User: The target is a phosphopantetheine-binding protein from Micromonosporaceae, possibly just one domain of it: MIIESPVDTPSVPWHPRYEQVLREHLPDAAATLRGSDSLFDLGLDSFDMVELLVALEAAFGVIFPDETLTADTFATVGSLWAALAELLPTPPDGLADNSPPRADDRSGGR
The starting binder is a nanobody: DVQLVESGGGLVQPGGSLRLSCAASGRTFSSYAMGWFRQAPGKEREFVVAITSGGSTEDAVSLEGRFTISRDNAKNTVYLQINSLRPEDTAVYYCASGSITRLRLLRLPIFYGYWGQGTLVTVSS

In silico complex, binder last:
Amino acid sequence: MIIESPVDTPSVPWHPRYEQVLREHLPDAAATLRGSDSLFDLGLDSFDMVELLVALEAAFGVIFPDETLTADTFATVGSLWAALAELLPTPPDGLADNSPPRADDRSGGR
Amino acid sequence: DVQLVESGGGLVQPGGSLRLSCAASGRTFSSYAMGWFRQAPGKEREFVVAITSGGSTEDAVSLEGRFTISRDNAKNTVYLQINSLRPEDTAVYYCASGSITRLRLLRLPIFYGYWGQGTLVTVSS
Repeated sequence: MIIESPVDTPSVPWHPRYEQVLREHLPDAAATLRGSDSLFDLGLDSFDMVELLVALEAAFGVIFPDETLTADTFATVGSLWAALAELLPTPPDGLADNSPPRADDRSGGR
Repeated sequence: DVQLVESGGGLVQPGGSLRLSCAASGRTFSSYAMGWFRQAPGKEREFVVAITSGGSTEDAVSLEGRFTISRDNAKNTVYLQINSLRPEDTAVYYCASGSITRLRLLRLPIFYGYWGQGTLVTVSS
């Protein structure tokens, strides 16, 4: 079982549920995930990627279009998140609007 | 682990037919989806046809139904029947296996974990 806490990590560009689902499929404990981390280097093989795809579709209620299911999409933590984020039906007032009361700065997240 | 070995490739004339075989070794062959892909010289690998463990099939629309997959779980073997061969069908043909249950995912090579070494089909007059 991999148990990771993102509390020690600077804010990340992806939804916390994305990271939760991703970590359920990682074989090794990692203290920090970065967008540039290779999914293959994190230990995901082709079978894990199928399971991860299905889990993400279920968790977010989306279906990845076939044209997005490429090696580039599954290259890194960041590239997979980016493809998923494009499918979300209604981003709130922008993923970048997680700042305190104003929404004109990207500090703190996406 | 699964090992896959293709056979049956060779030189054929346009309009002919050919049957390729893919013998699998290892456990649980019957629980895997099986697919055929091909790669012509200088081109990227492309999907040909695949079959789920339950027997549902998916084929490349551009191949006009000339390629038919079947499986024999008792022999741990999957077959590719190729009819009405054309020169553009010249390629190395690869067998692949993966834990894929959805038809739309069968055409995507990234979801296949095991691959054979390939068998060459040459279509020439």
How does it sit on the target?

Advisor: Mostly through CDR3. Numbering sequentially along each chain, binder L105, L108, I110 and F111 cover a hydrophobic patch made of target M49, V50, L53, L69 and F74. Binder S99, Y114 and the CDR1 residue Y32 meet target F47. Binder R102 and R104 form salt bridges with target E57, R104 and R107 do so with target D66, and R104 also hydrogen-bonds to the backbone of target F64.

All structures and binding outcomes here are predictions from modeled interfaces, not measurements. Each mutant is compared with the incumbent, the best design up to that point.

User: What does S99I+I110V do?

Advisor: In CDR3, S99 lies against target F47 and I110 against target F74. The pair brings a large predicted gain and becomes the incumbent. I99 stays on F47, while V110 reaches target T70 as well as F74. Binder R102 trades its E57 salt bridge for contact with target V54, L108 picks up D66, and Y32 and Y114 leave F47. Isoleucine plausibly suits an aromatic ring better than serine does, but neither replacement can be credited alone.

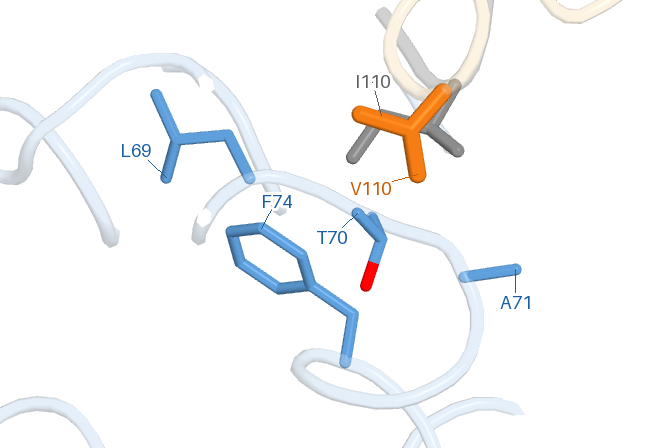
I110V near target L69, T70, A71 and F74, with the old side chain gray, the new one orange and target residues blue. Dashes in these pictures mark polar contacts in a single prediction; the discussion ignores those that don't recur across predictions.

User: And R107H+V110W?

Advisor: In the incumbent, R107 only grazes target D66, and V110 rests on target T70 and F74. This mutant is strongly disfavored by the calculation, which finds no reliable placement for it. Tryptophan may be too bulky for the valine's space, and histidine lacks arginine's reach and dependable charge. Either could be responsible.

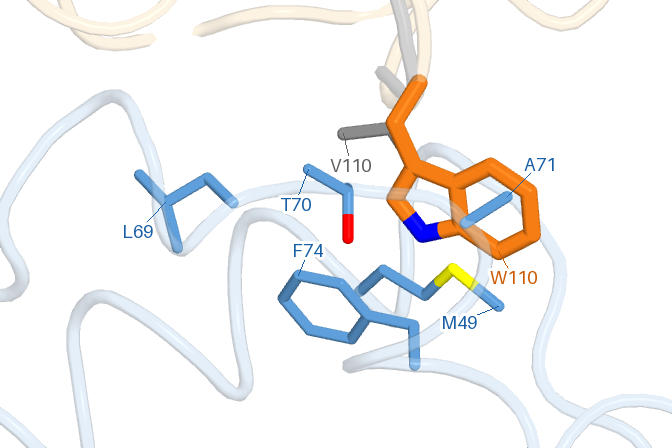
V110W laid onto the earlier design's pose, with target M49, L69, T70, A71 and F74.

User: What about I99F+Y112G?

Advisor: I99 touches target F47, and Y112, also in CDR3, brushes target S46. Predicted affinity decreases sharply, and the binding pose becomes uncertain. Phenylalanine might crowd F47, or glycine might loosen the loop, but the effects cannot be separated.

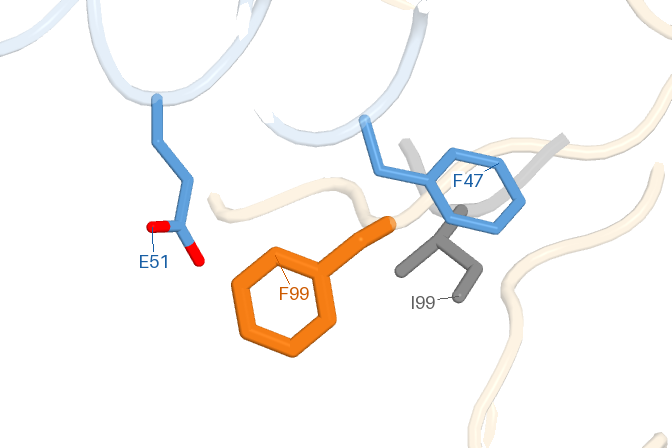
I99F beside target F47 and E51.

User: Binder L108 lies against target D66 and L69. How does L108F fare?

Advisor: It is predicted to boost binding and is carried forward. F108 keeps the same partners, although binder R104 loses its salt bridge to D66. The broader ring probably covers this edge of the hydrophobic patch more fully.

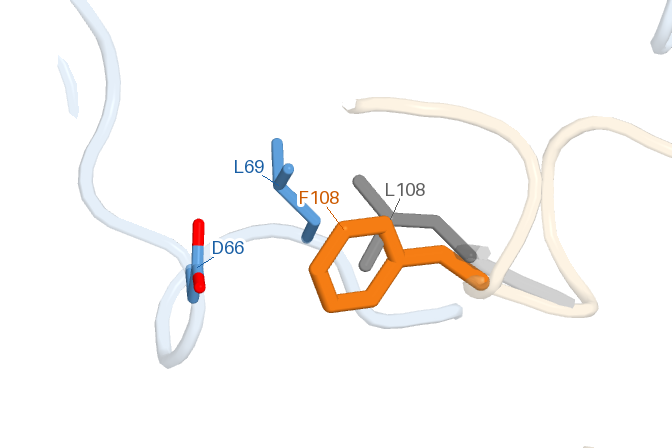
L108F beside target D66 and L69.

User: What happens with A33S, in CDR1?

Advisor: A33 has no consistent partner on the target. The replacement gives a predicted gain and joins the incumbent. S33 has no such partner either, so the contacts do not explain the result. An indirect effect on the neighboring loops is possible.

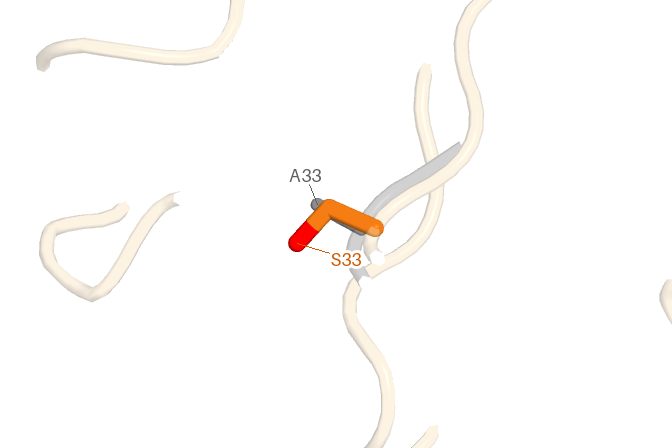
A33S, with no target residue close enough to be drawn.

User: How about L105R+Y112D?

Advisor: L105 sits on target L53, and Y112 skims target S46. The calculation strongly disfavors the combination and cannot settle on a pose. Arginine would put a charge against a hydrophobic surface, while aspartate removes an aromatic ring and adds an acid near an already acidic target. Both are plausible costs.

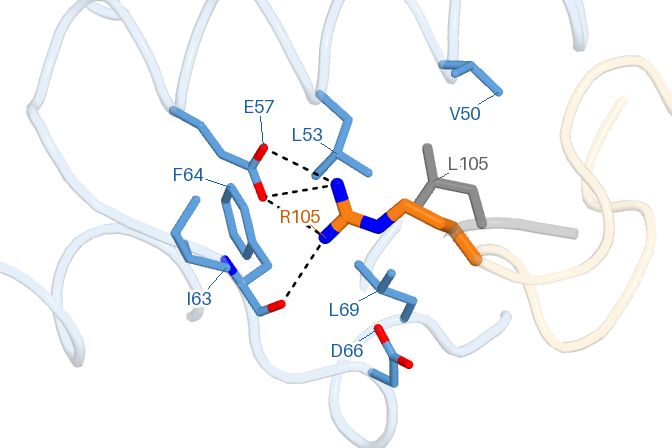
L105R among target V50, L53, E57, I63, F64, D66 and L69.

User: What does the calculation make of F111Q?

Advisor: Binder F111 occupies the center of the hydrophobic patch, touching target M49, V50, L53, L69 and F74. Glutamine brings a large predicted loss, with no trustworthy pose. A polar amide probably cannot fill the ring's space, and these side chains offer it no hydrogen-bonding partners to make up for leaving water.

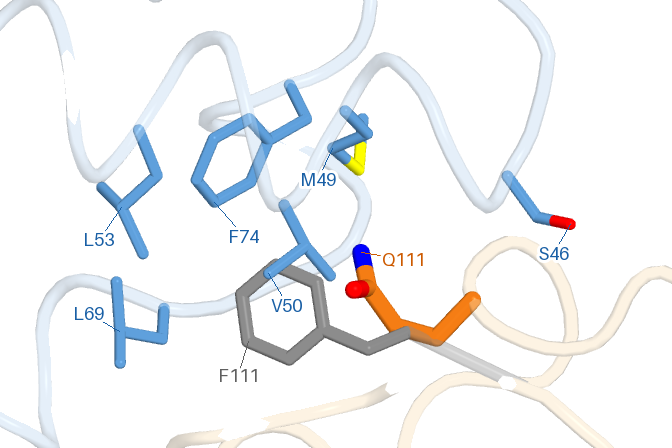
F111Q among target S46, M49, V50, L53, L69 and F74.

User: And P109E?

Advisor: P109 lies within CDR3 but makes no lasting contact with the target. Replacing it is predicted to be very harmful, and the complex is no longer modeled with confidence. Proline restricts the backbone, so it may hold binder F108, V110 and F111 in position. The added negative charge could also be unwelcome.

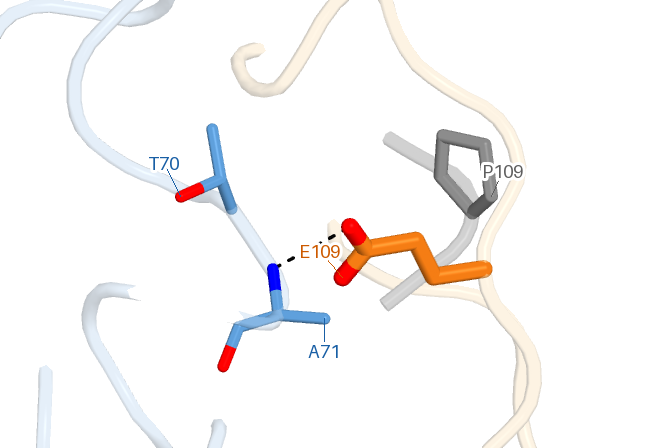
P109E near target T70 and A71.

User: Back in CDR1, what does Y32L do?

Advisor: Y32 touches target F47 in the starting design but has no regular contact in the incumbent. Leucine is predicted to be harmless, though no improvement, so the incumbent stands. L32 also stays clear of the target, which suggests that the ring contributes little in this pose.

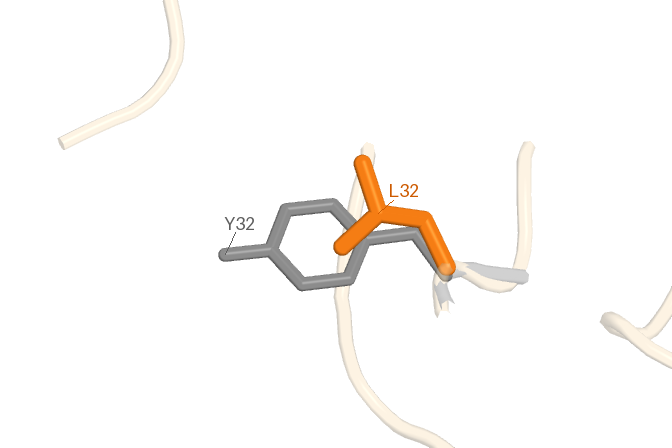
Y32L, with no target residue near enough to show.

User: And its neighbor, with S31T?

Advisor: Binder S31 does not consistently reach the target. Predicted affinity is essentially unchanged, and the replacement is not kept. T31 likewise has no partner, so its extra methyl group presumably has little to help or hinder.

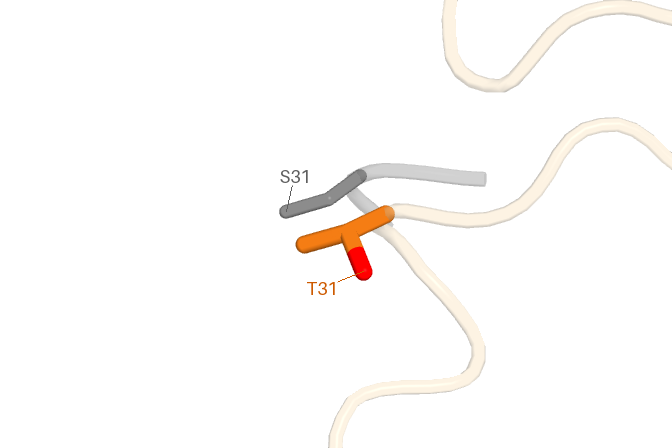
S31T, with no target residue within drawing range.

User: What about L105N?

Advisor: The leucine rests against target L53. Asparagine is predicted to diminish binding greatly. N105 makes only glancing contact with target V50, L53, V54 and L69, and its polar amide probably cannot replace leucine's hydrophobic packing. Salt bridges return between binder R102 and target E57 and between binder R104 and target D66, apparently without compensating.

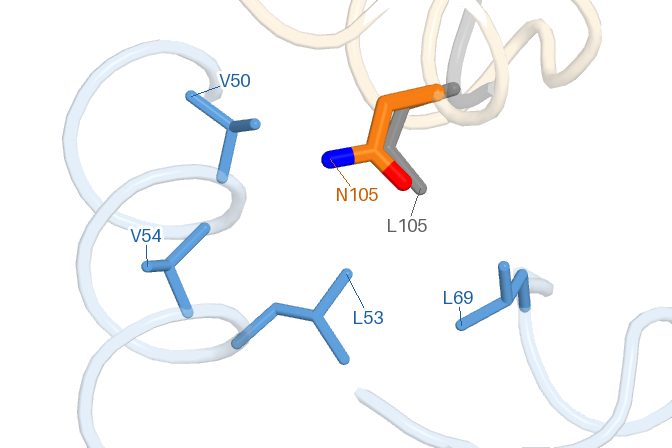
L105N among target V50, L53, V54 and L69.

User: How does I99F+L105M compare?

Advisor: I99 contacts target F47, and L105 contacts target L53. The result is a large predicted loss. F99 still meets F47, and M105 touches V50 as well as L53. Binder R104 regains D66 and V110 gains F74, but G113 loses a backbone hydrogen bond to target S46. Both replacements are hydrophobic, so shape may be the difficulty. I99F now appears in two disfavored mutants, but never alone, so its role remains unproven.

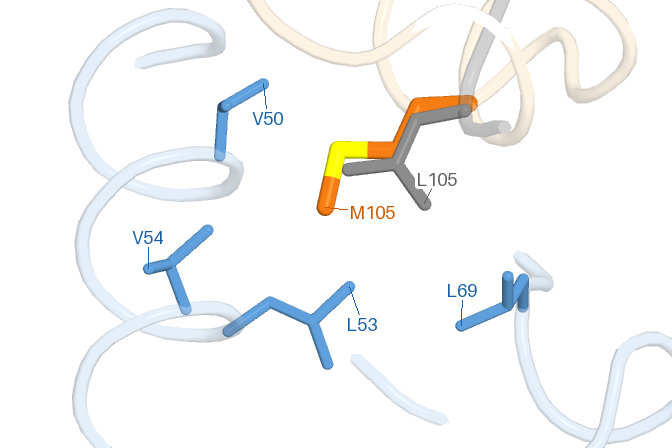
L105M among target V50, L53, V54 and L69.

User: What happens with R107V?

Advisor: In the current incumbent, binder R107 forms a salt bridge with target D66. Predicted affinity decreases steeply, and no dependable pose emerges. Valine is short and uncharged, so the likely cost is the lost pairing with D66. This also fits the earlier mutant containing R107H.

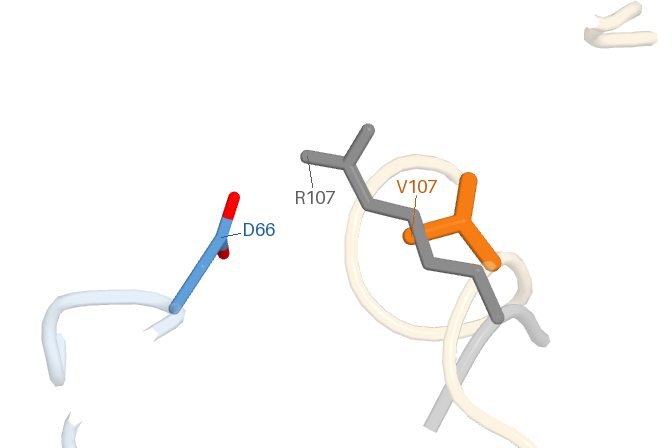
R107V beside target D66.

User: And F108L, which restores the original residue?

Advisor: F108 lies against target D66 and L69. Going back is strongly disfavored by the calculation. L108 holds only L69, while binder R104 recovers its D66 salt bridge and V110 gains target F74. Both directions of this swap therefore favor phenylalanine, suggesting that the ring's coverage is worth more than that salt bridge.

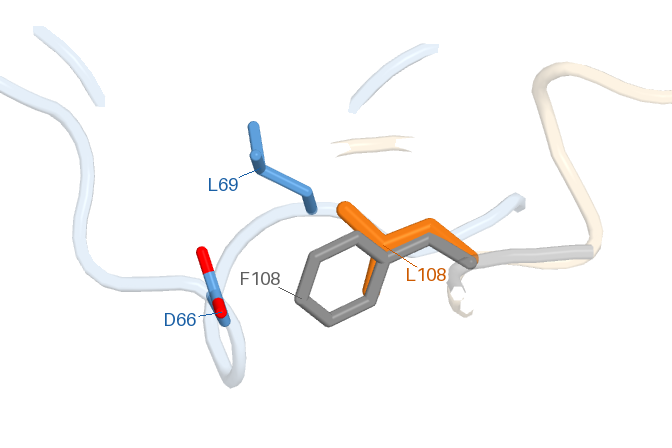
F108L beside target D66 and L69.

User: What about I100F+Y112T?

Advisor: In CDR3, I100 lightly touches target V50, and Y112 just reaches target S46. Together the replacements are predicted to be very harmful, leaving the pose unresolved. The larger ring at 100 or the missing one at 112 could disturb the loop. Every mutant that replaces Y112 loses heavily in the predictions, but each also carries another replacement.

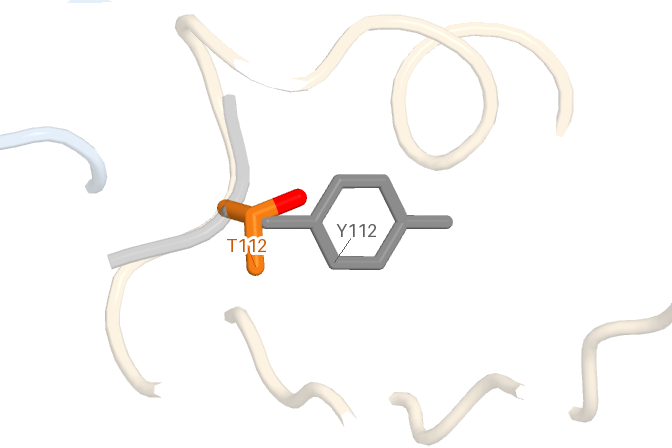
Y112T, with no target residue close enough to appear.

User: What does G113L do?

Advisor: The backbone of binder G113 hydrogen-bonds to target S46. Leucine gives a predicted loss, milder than the other losses so far. L113 leans against S46, and the backbone hydrogen bond to that serine now comes from binder V110. Having no side chain, glycine probably allows a close approach that leucine alters.

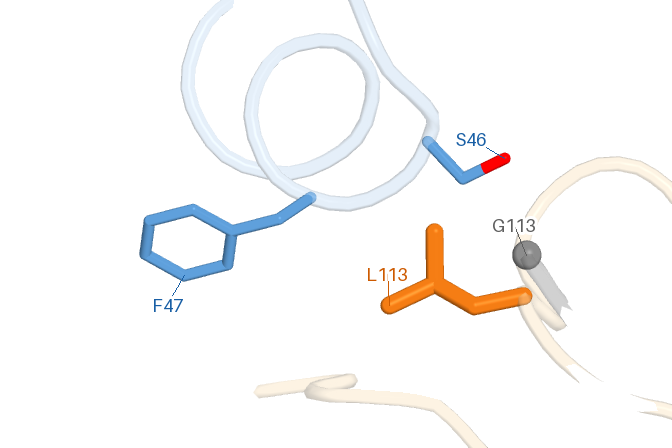
G113L beside target S46 and F47.

User: And R102Y+F111K?

Advisor: R102 lies against target V54, and F111 nestles among target M49, V50, L53, L69 and F74. The pair is predicted to diminish binding severely, and its placement is unreliable. Lysine would bring a charge into the hydrophobic center, a likely problem given F111Q, though the contribution of R102Y is unknown.

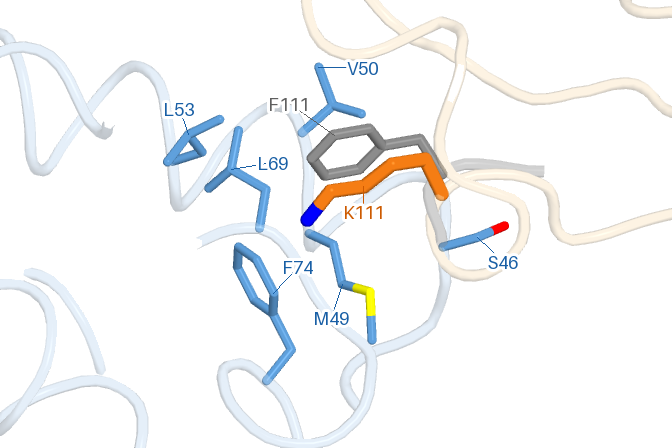
F111K among target S46, M49, V50, L53, L69 and F74.

User: How does I100L fare?

Advisor: Binder I100 makes only slight contact with target V50. Predicted affinity decreases greatly. L100 actually sits more firmly on V50, and binder V110 gains target F74, but R107 loses its salt bridge with target D66. Moving the side chain's branch away from the backbone may reshape CDR3, so a closer local contact could come at a cost elsewhere in the loop.

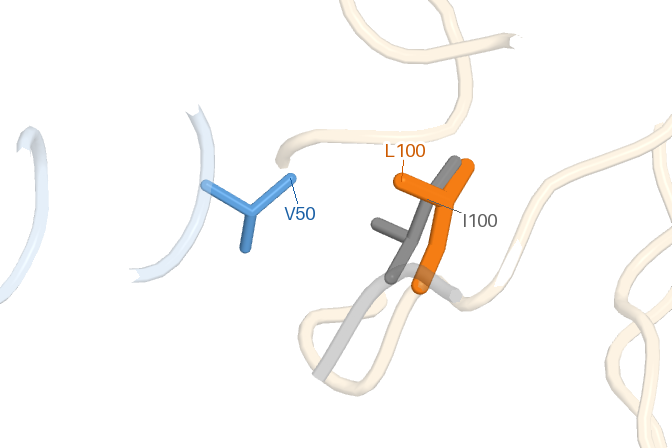
I100L beside target V50.

User: Which design comes out best overall?

Advisor: The one carrying A33S+S99I+L108F+I110V, with a confidently modeled interface and a large predicted gain over the start.

Its sequence is: DVQLVESGGGLVQPGGSLRLSCAASGRTFSSYSMGWFRQAPGKEREFVVAITSGGSTEDAVSLEGRFTISRDNAKNTVYLQINSLRPEDTAVYYCASGIITRLRLLRFPVFYGYWGQGTLVTVSS

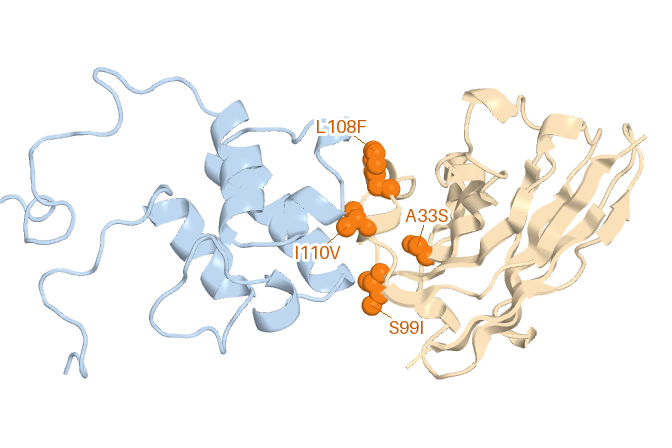
The whole final complex, with the target pale blue, the binder pale orange and side chains that differ from the start as orange spheres.

User: So what does this target want from a binder?

Advisor: The predictions favor a CDR3 with a well-fitted hydrophobic center and arginines at its acidic rim. At the center, they favor binder F111 against target M49, V50, L53, L69 and F74, leucine at 105 against target L53, and phenylalanine at 108 over target D66 and L69. Isoleucine at 99, against target F47, and the compact valine at 110, against target T70 and A71, are favored as a pair.

At the rim, binder R107 pairs with target D66, and the calculation favors keeping it. Binder R104 engages target E57 and the F64 backbone, and R102 lies on target V54, though neither arginine is replaced on its own. The predictions also favor keeping I100, P109 and G113, probably for loop shape, with G113 hydrogen-bonding to target S46. In CDR1, serine is favored at 33 for unclear reasons, while 31 and 32 tolerate the replacements tried.

They argue against polar or charged side chains at 105 and 111, against shrinking 108, and against adding bulk at 113. Large rings at 99, 100 or 110 and the removal of Y112 are suspect, but appear only in combinations. Extra salt bridges do not appear to make up for a poorer hydrophobic fit.